Designing a nanobody against an AsnC/Lrp ligand-binding domain

A proline sits in a loop just past an arginine-rich helix of our target, an AsnC/Lrp ligand-binding domain-containing protein, and the starting nanobody lies across both loop and helix. Every structure and binding verdict here is a prediction from a modelled interface, not a measurement.

Target: MILGHRLRLDPAKLGRGLQALLSVQVRPHRRELVGPFVERIRALPESLTVFHLTGPDDYLVHVAVADMTDLQRLVLDEFTSRREVARVETRLIFQQWDCGPMLPPSPTAQTG

Starting nanobody: EVQLVESGGGLVQAGGSLRLSCVASGITVEDNSLAWYRQPPGNERDWVATINWKGPFYADSVKGRFTVSRDNAKNTLYLQMNSLEPEDTATYYCWDHGNRIWGQGTLVTVSS

A model of the two together, with the target as the first chain:
């Protein structure tokens, strides 16, 4: 069953061949700003996936941009400049491998 | 040249409705990430809503009351604002993420 399906697009075909993971720590005493922050980050065209993590960092954001200038601007404008953000660590992605499709927990669920 | 021109602001009673428009030129609203921001008097600009290929997105403070939409034939972005509260008083700006261009803004005043 497919609900709310979205097309998966190749970032390089959209002129966004540079990818990065942004590790984000939110200031603990700014809890009321976390919801609005996450919703805004999800809305960014550069955002591919947002993970809520355990550990010292709160979020990991997978982004795609055109080049280093765009990456630096994105990080500054949408992350480090925000009052709810304590720290951002940027890690460039040099290569990514797809490990195949996710299958249902029960192999007999898809008959056909 | 990319230009964004907002209109539709004004004075409205609490509980009322207002629809803002942002007419774009130099880009197509269908193909771009466009957002509404607002700047309350004496405060910084806050994100309100975004529309792009990933869908519409809303700040928690406006969810259920505001609807962002676009009319591709008129190359226009809309913000339908219902159940307005005095806290919604602000200058509302249209933002084009791709070109980093702001409109001039349209003032909305909600009286109690």
């Amino acid at each position: 069953m497919i609900l709310g399906h979205r097309l998966r697009l190749d970032p390089a075909k959209l002129g966004r061949g540079l990818q990065a993971l942004l590790s984000v720590q939110v200031r603990p005493h700014r809890r009321e700003l976390v919801g609005p922050f996450v919703e805004r980050i999800r809305a960014l065209p550069e955002s591919l996936t947002v993970f809520h993590l355990t550990g010292p960092d709160d979020y990991l954001v997978h982004v795609a941009v055109a080049d280093m200038t765009d990456l630096q601007r994105l990080v500054l404008d949408e992350f480090t400049s925000r009052r709810e953000v304590a720290r951002v660590e940027t890690r460039l992605i040099f290569q990514q491998w797809d490990c195949g499709p996710m299958l249902p927990p029960s192999p007999t669920a898809q008959t056909g | 040249e990319v230009q964004l021109v907002e209109s539709g602001g004004g004075l409205v009673q609490a509980g009322g409705s207002l629809r803002l428009s942002c007419v774009a030129s130099g880009i197509t609203v269908e193909d771009n990430s466009l957002a509404w921001y607002r700047q309350p008097p004496g405060n910084e600009r806050d994100w309100v809503a975004t529309i792009n290929w990933k869908g519409p997105f809303y700040a928690d403070s406006v969810k259920g009351r505001f609807t962002v939409s676009r009319d591709n034939a008129k190359n226009t972005l809309y913000l339908q604002m219902n159940s307005l509260e005095p806290e919604d008083t602000a200058t509302y700006y249209c933002w084009d993420h791709g070109n980093r261009i702001w409109g001039q803004g349209t003032l909305v005043t909600v009286s109690s």

Numbering is sequential along each chain, with no antibody scheme. Edits are always to the binder, and each round is compared with the working design, the best so far.

1. Q: What does R100E do in CDR3? A: It ranks far worse. The binder's R100 forms a salt bridge with target D77 and packs against target R73, despite their shared charge. Glutamate yields no reliable pose, probably because the charge reversal turns attraction to D77 into repulsion.

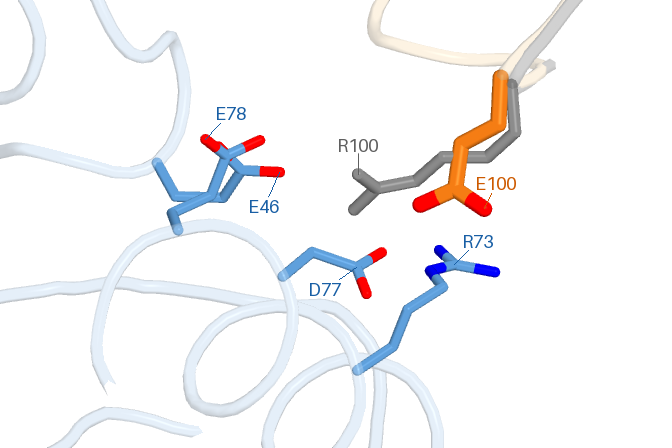
R100E laid onto the earlier pose near target E46, R73, D77 and E78, with the old side chain gray, the new one orange and target residues blue. These views use one predicted model apiece and draw its polar contacts as dashes; some don't hold up in repeat predictions, and the text doesn't count them.

2. Q: How do N52Y, K54D, F57I and H97M fare together? A: They score far below the working design, and the model cannot place the variant with confidence. Originally, binder N52 and K54 hydrogen-bond to the target's backbone, F57 rests on target R42 and A43, and H97 hydrogen-bonds to target E46. No single edit can be blamed.

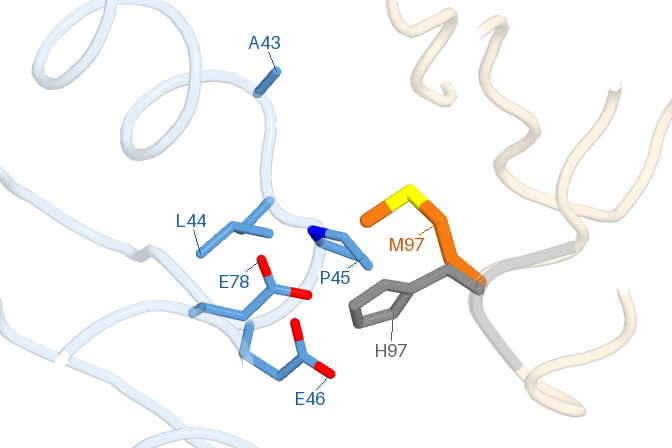
H97M overlaid on the earlier pose, with target A43, L44, P45, E46 and E78.

3. Q: What about N52S, W53Q, Y58Q and R100I? A: The set is predicted to impair binding severely, leaving the pose uncertain. It removes the binder ring lying on target P45 and the charge paired with target D77, and shortens the side chain bonded to target A43. Any of these could matter.

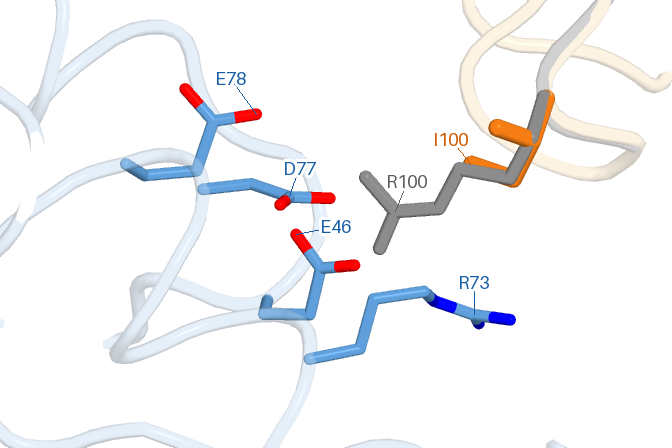
R100I on the earlier pose, beside target E46, R73, D77 and E78.

4. Q: What happens with T50L in CDR2? A: It ranks worse. The binder's T50 packs against target A43, whereas leucine gives no dependable pose. A small threonine may be all that fits against this part of the helix.

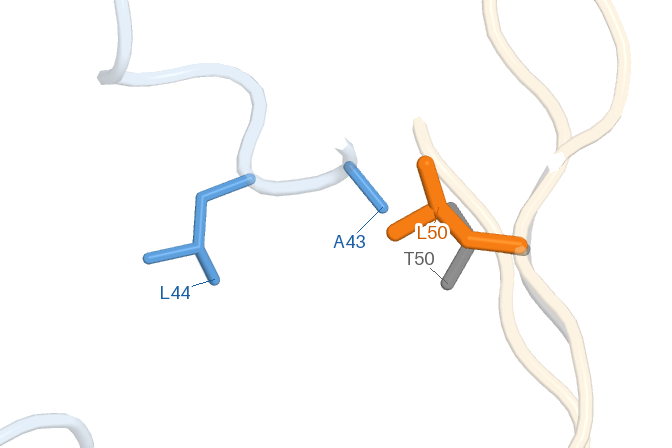
T50L superimposed on the earlier pose, with target A43 and L44.

5. Q: And T50I at the same position? A: This scores far below the working design, again without a trustworthy pose. Isoleucine keeps threonine's branching, but like leucine it is larger and lacks the hydroxyl. Crowding at target A43 or lost polarity could explain both results.

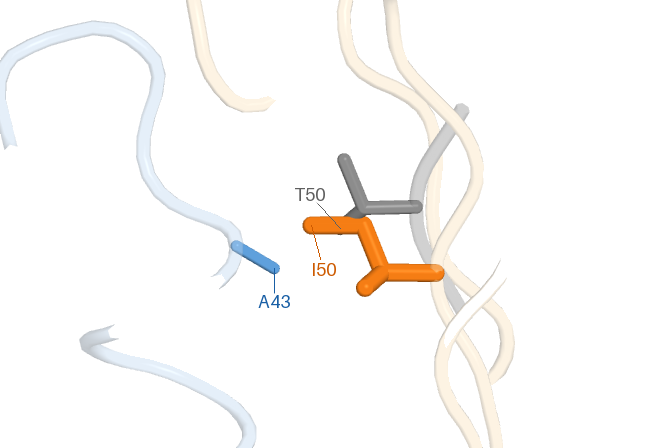
T50I next to target A43.

6. Q: Where do N52I, K54D, Y58H and R100Q land? A: Together they rank far worse, and no clear binding mode emerges. Binder Y58 only grazes target E39, so the likelier costs are the backbone hydrogen bonds of binder N52 and K54 and the salt bridge of R100, though the round cannot separate them.

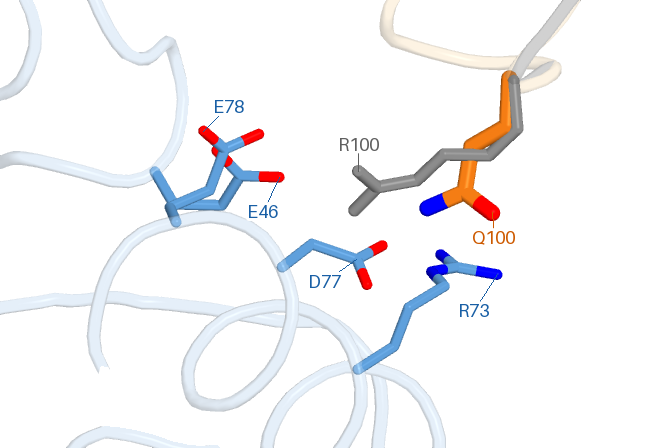
R100Q placed on the earlier pose, near target E46, R73, D77 and E78.

7. Q: What comes of N52F, K54D, Y58H and H97Y? A: They are predicted to destabilize the complex greatly. Binder R100 stays, yet the placement is still unreliable. Larger rings replace the side chains bonded to target A43 and E46, and a short acid replaces the lysine reaching the target's backbone, so several explanations remain open.

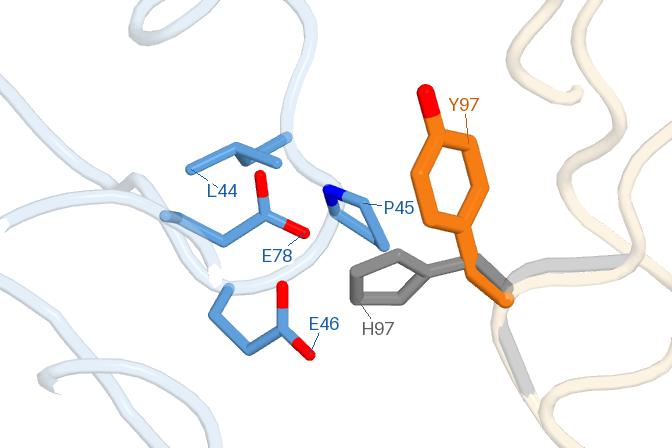
H97Y laid onto the earlier pose, with target L44, P45, E46 and E78.

8. Q: How does R100L do alone? A: It ranks far worse, with no settled pose. Leucine could in principle pack against target R73 without repelling it, but cannot pair with target D77. Since both neutral and acidic replacements fare badly, arginine's charge and reach appear to matter.

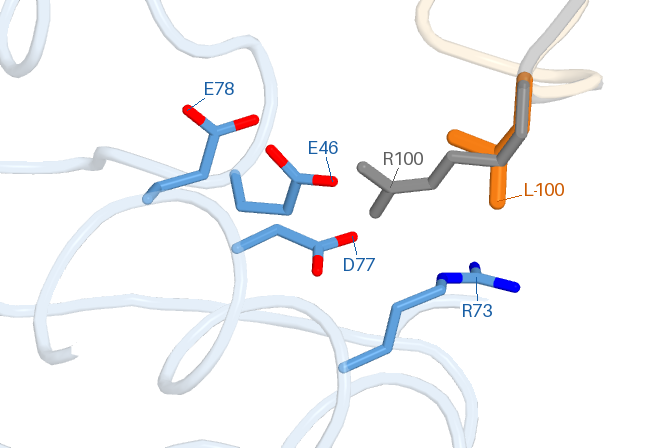
R100L overlaid on the earlier pose, beside target E46, R73, D77 and E78.

9. Q: What is the effect of F57Y in CDR2? A: The edit is predicted to impair binding sharply. The binder's phenylalanine lies against target R42 and A43; tyrosine adds only a hydroxyl, yet the pose becomes uncertain. The contacts do not explain so large a drop.

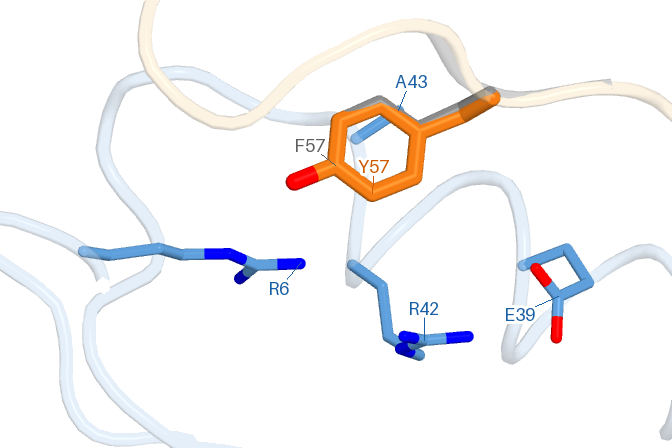
F57Y on the earlier pose, with target R6, E39, R42 and A43.

10. Q: What does N52E do on its own? A: It scores far below the working design and has no convincing pose. The binder's N52 hydrogen-bonds to the backbone of target A43. Asparagine can donate to a backbone carbonyl, while the longer, negative glutamate cannot, which suggests a need for a well-placed donor.

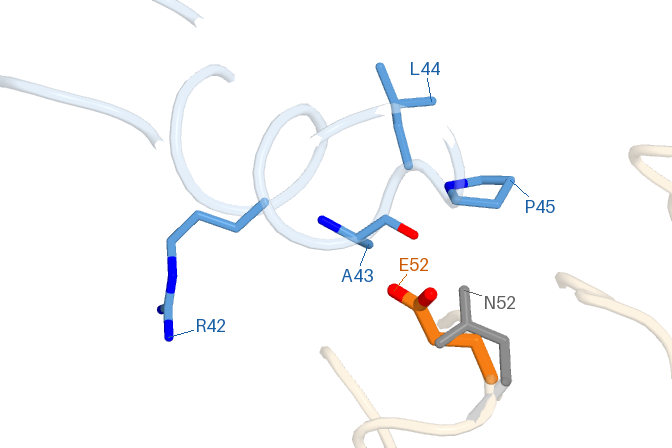
N52E superimposed on the earlier pose, near target R42, A43, L44 and P45.

11. Q: How does W53Y fare in CDR2? A: It ranks far better and becomes the working design. Tyrosine packs on target P45, as tryptophan did. Elsewhere, binder K54 gains a hydrogen bond to target S47, and binder framework residues E44 and D46 gain salt bridges to target R83. Aromatic rings suit proline, and this smaller one may let the whole nanobody seat more closely.

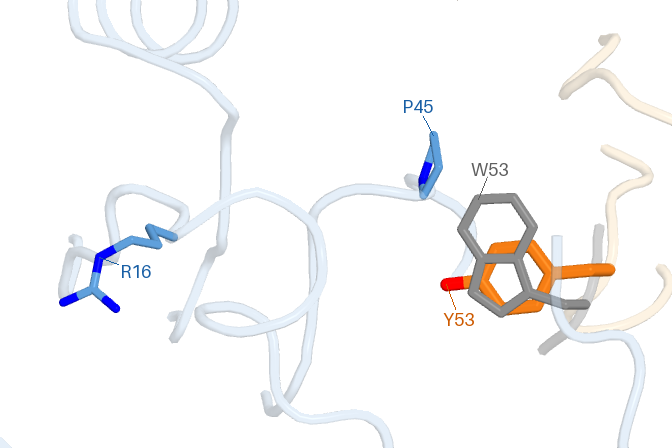
W53Y with target R16 and P45.

12. Q: What follows from Y53T, F57I, Y58R and R100H? A: The variant ranks far worse and cannot be positioned reliably. It gives up the binder's rings on target P45 and on R42 and A43, along with the arginine paired with target D77. Their individual costs are unknown.

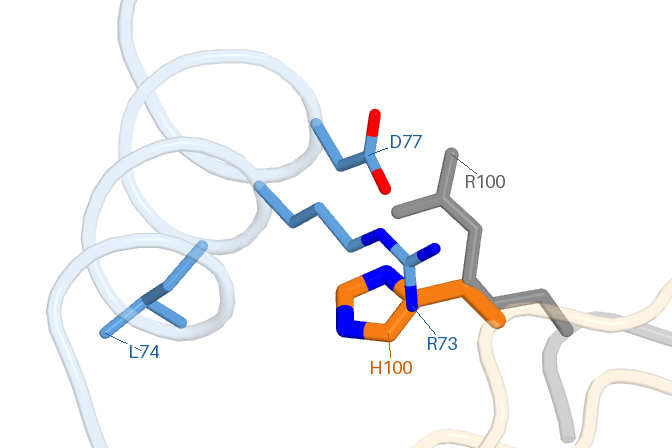
R100H beside target R73, L74 and D77.

13. Q: What about D31T, N32H, A59L and G98D? A: They are predicted to improve binding, and all four join the working design. Binder L59 packs on target P36, where alanine made no lasting contact. The other edited positions have no steady hold on the target before or after. The added hydrophobic contact is a plausible cause, but A59L is never tested alone.

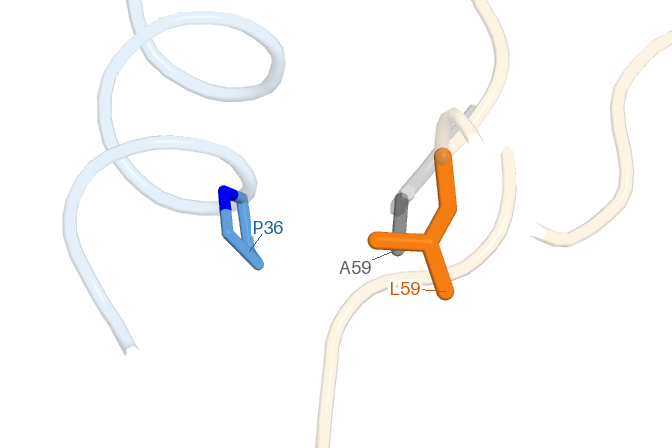
A59L next to target P36.

14. Q: What does K54P do in CDR2? A: It is predicted to destabilize the complex severely, with no credible pose. The binder's K54 hydrogen-bonds to the backbone of target R42, L44 and S47, and packs on P45. Lysine's positive tip suits the carbonyls exposed where a helix ends. Proline has no such donor and may also distort the CDR.

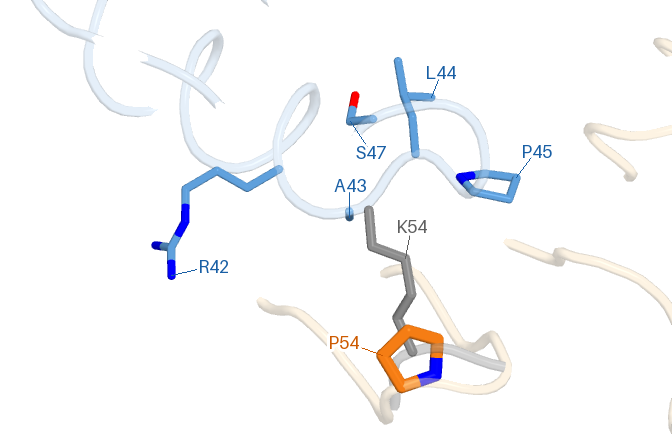
K54P with target R42, A43, L44, P45 and S47.

15. Q: And K54Q? A: This scores far below the working design. Glutamine keeps no stable target contact and the pose shifts: binder Y53 loses its packing and backbone hydrogen bond with target P45, and binder F57 leaves target R42. Polarity alone seems insufficient, with lysine's length and charge apparently anchoring its neighbours.

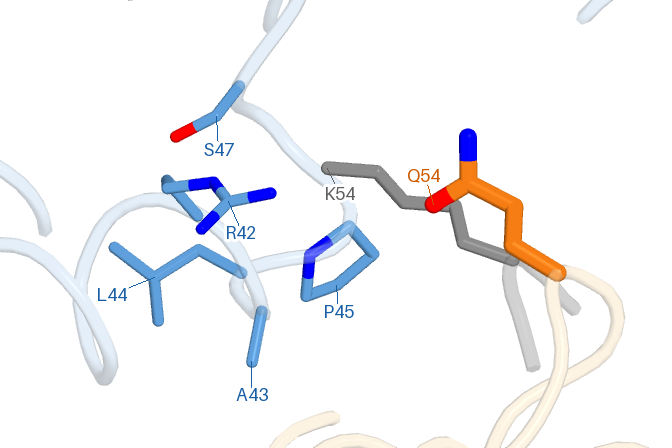
K54Q near target R42, A43, L44, P45 and S47.

16. Q: How do H32N, Y53W, P56T and L59A fare? A: They rank worse. Binder W53 merely brushes target P45, without tyrosine's backbone hydrogen bond, and A59 hardly reaches target P36. Binder E44 stops packing on target R83, and binder K63 loses its salt bridge to target E39. Positions 32 and 56 make no steady contact either way. This fits rounds 11 and 13 without isolating any edit.

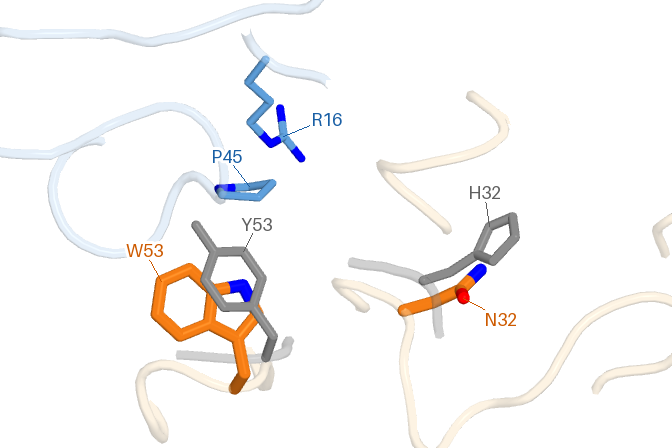
Y53W and H32N, with target R16 and P45.

The best design comes from round 13 and carries D31T, N32H, W53Y, A59L and G98D. It ranks far better than the start, with a moderately confident predicted interface.

Final nanobody: EVQLVESGGGLVQAGGSLRLSCVASGITVETHSLAWYRQPPGNERDWVATINYKGPFYLDSVKGRFTVSRDNAKNTLYLQMNSLEPEDTATYYCWDHDNRIWGQGTLVTVSS

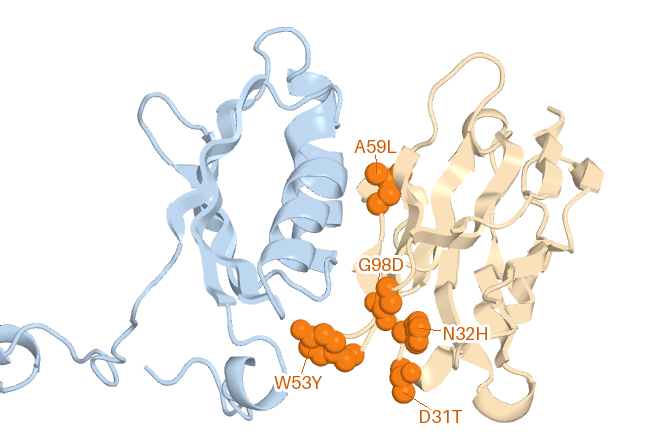
The final complex, with the target pale blue, the binder pale orange and side chains that differ from the start as orange spheres.

So what does this target want? The predictions favor a precise CDR2 fit where the helix runs into the P45 loop. On the binder, that means tyrosine at 53 against target P45, lysine at 54 and asparagine at 52 for backbone hydrogen bonds, a small threonine at 50 against target A43, and phenylalanine at 57 on target R42 and A43. Leucine at 59 may add grip on target P36.

Around that core, they favor matched charges: binder R100 with target D77 and, though never edited, binder E44 and D46 with target R83 and binder K63 with target E39. Binder W47 lies on target E39 and R40, and binder H97 hydrogen-bonds to target E46 and E78, but neither is tested alone.

The models argue against removing the binder's positive charge at 54 or 100, putting an acid at 52, or placing larger hydrophobic residues at 50. Even similar rings are not interchangeable: tyrosine scores far above tryptophan at 53, but far below phenylalanine at 57.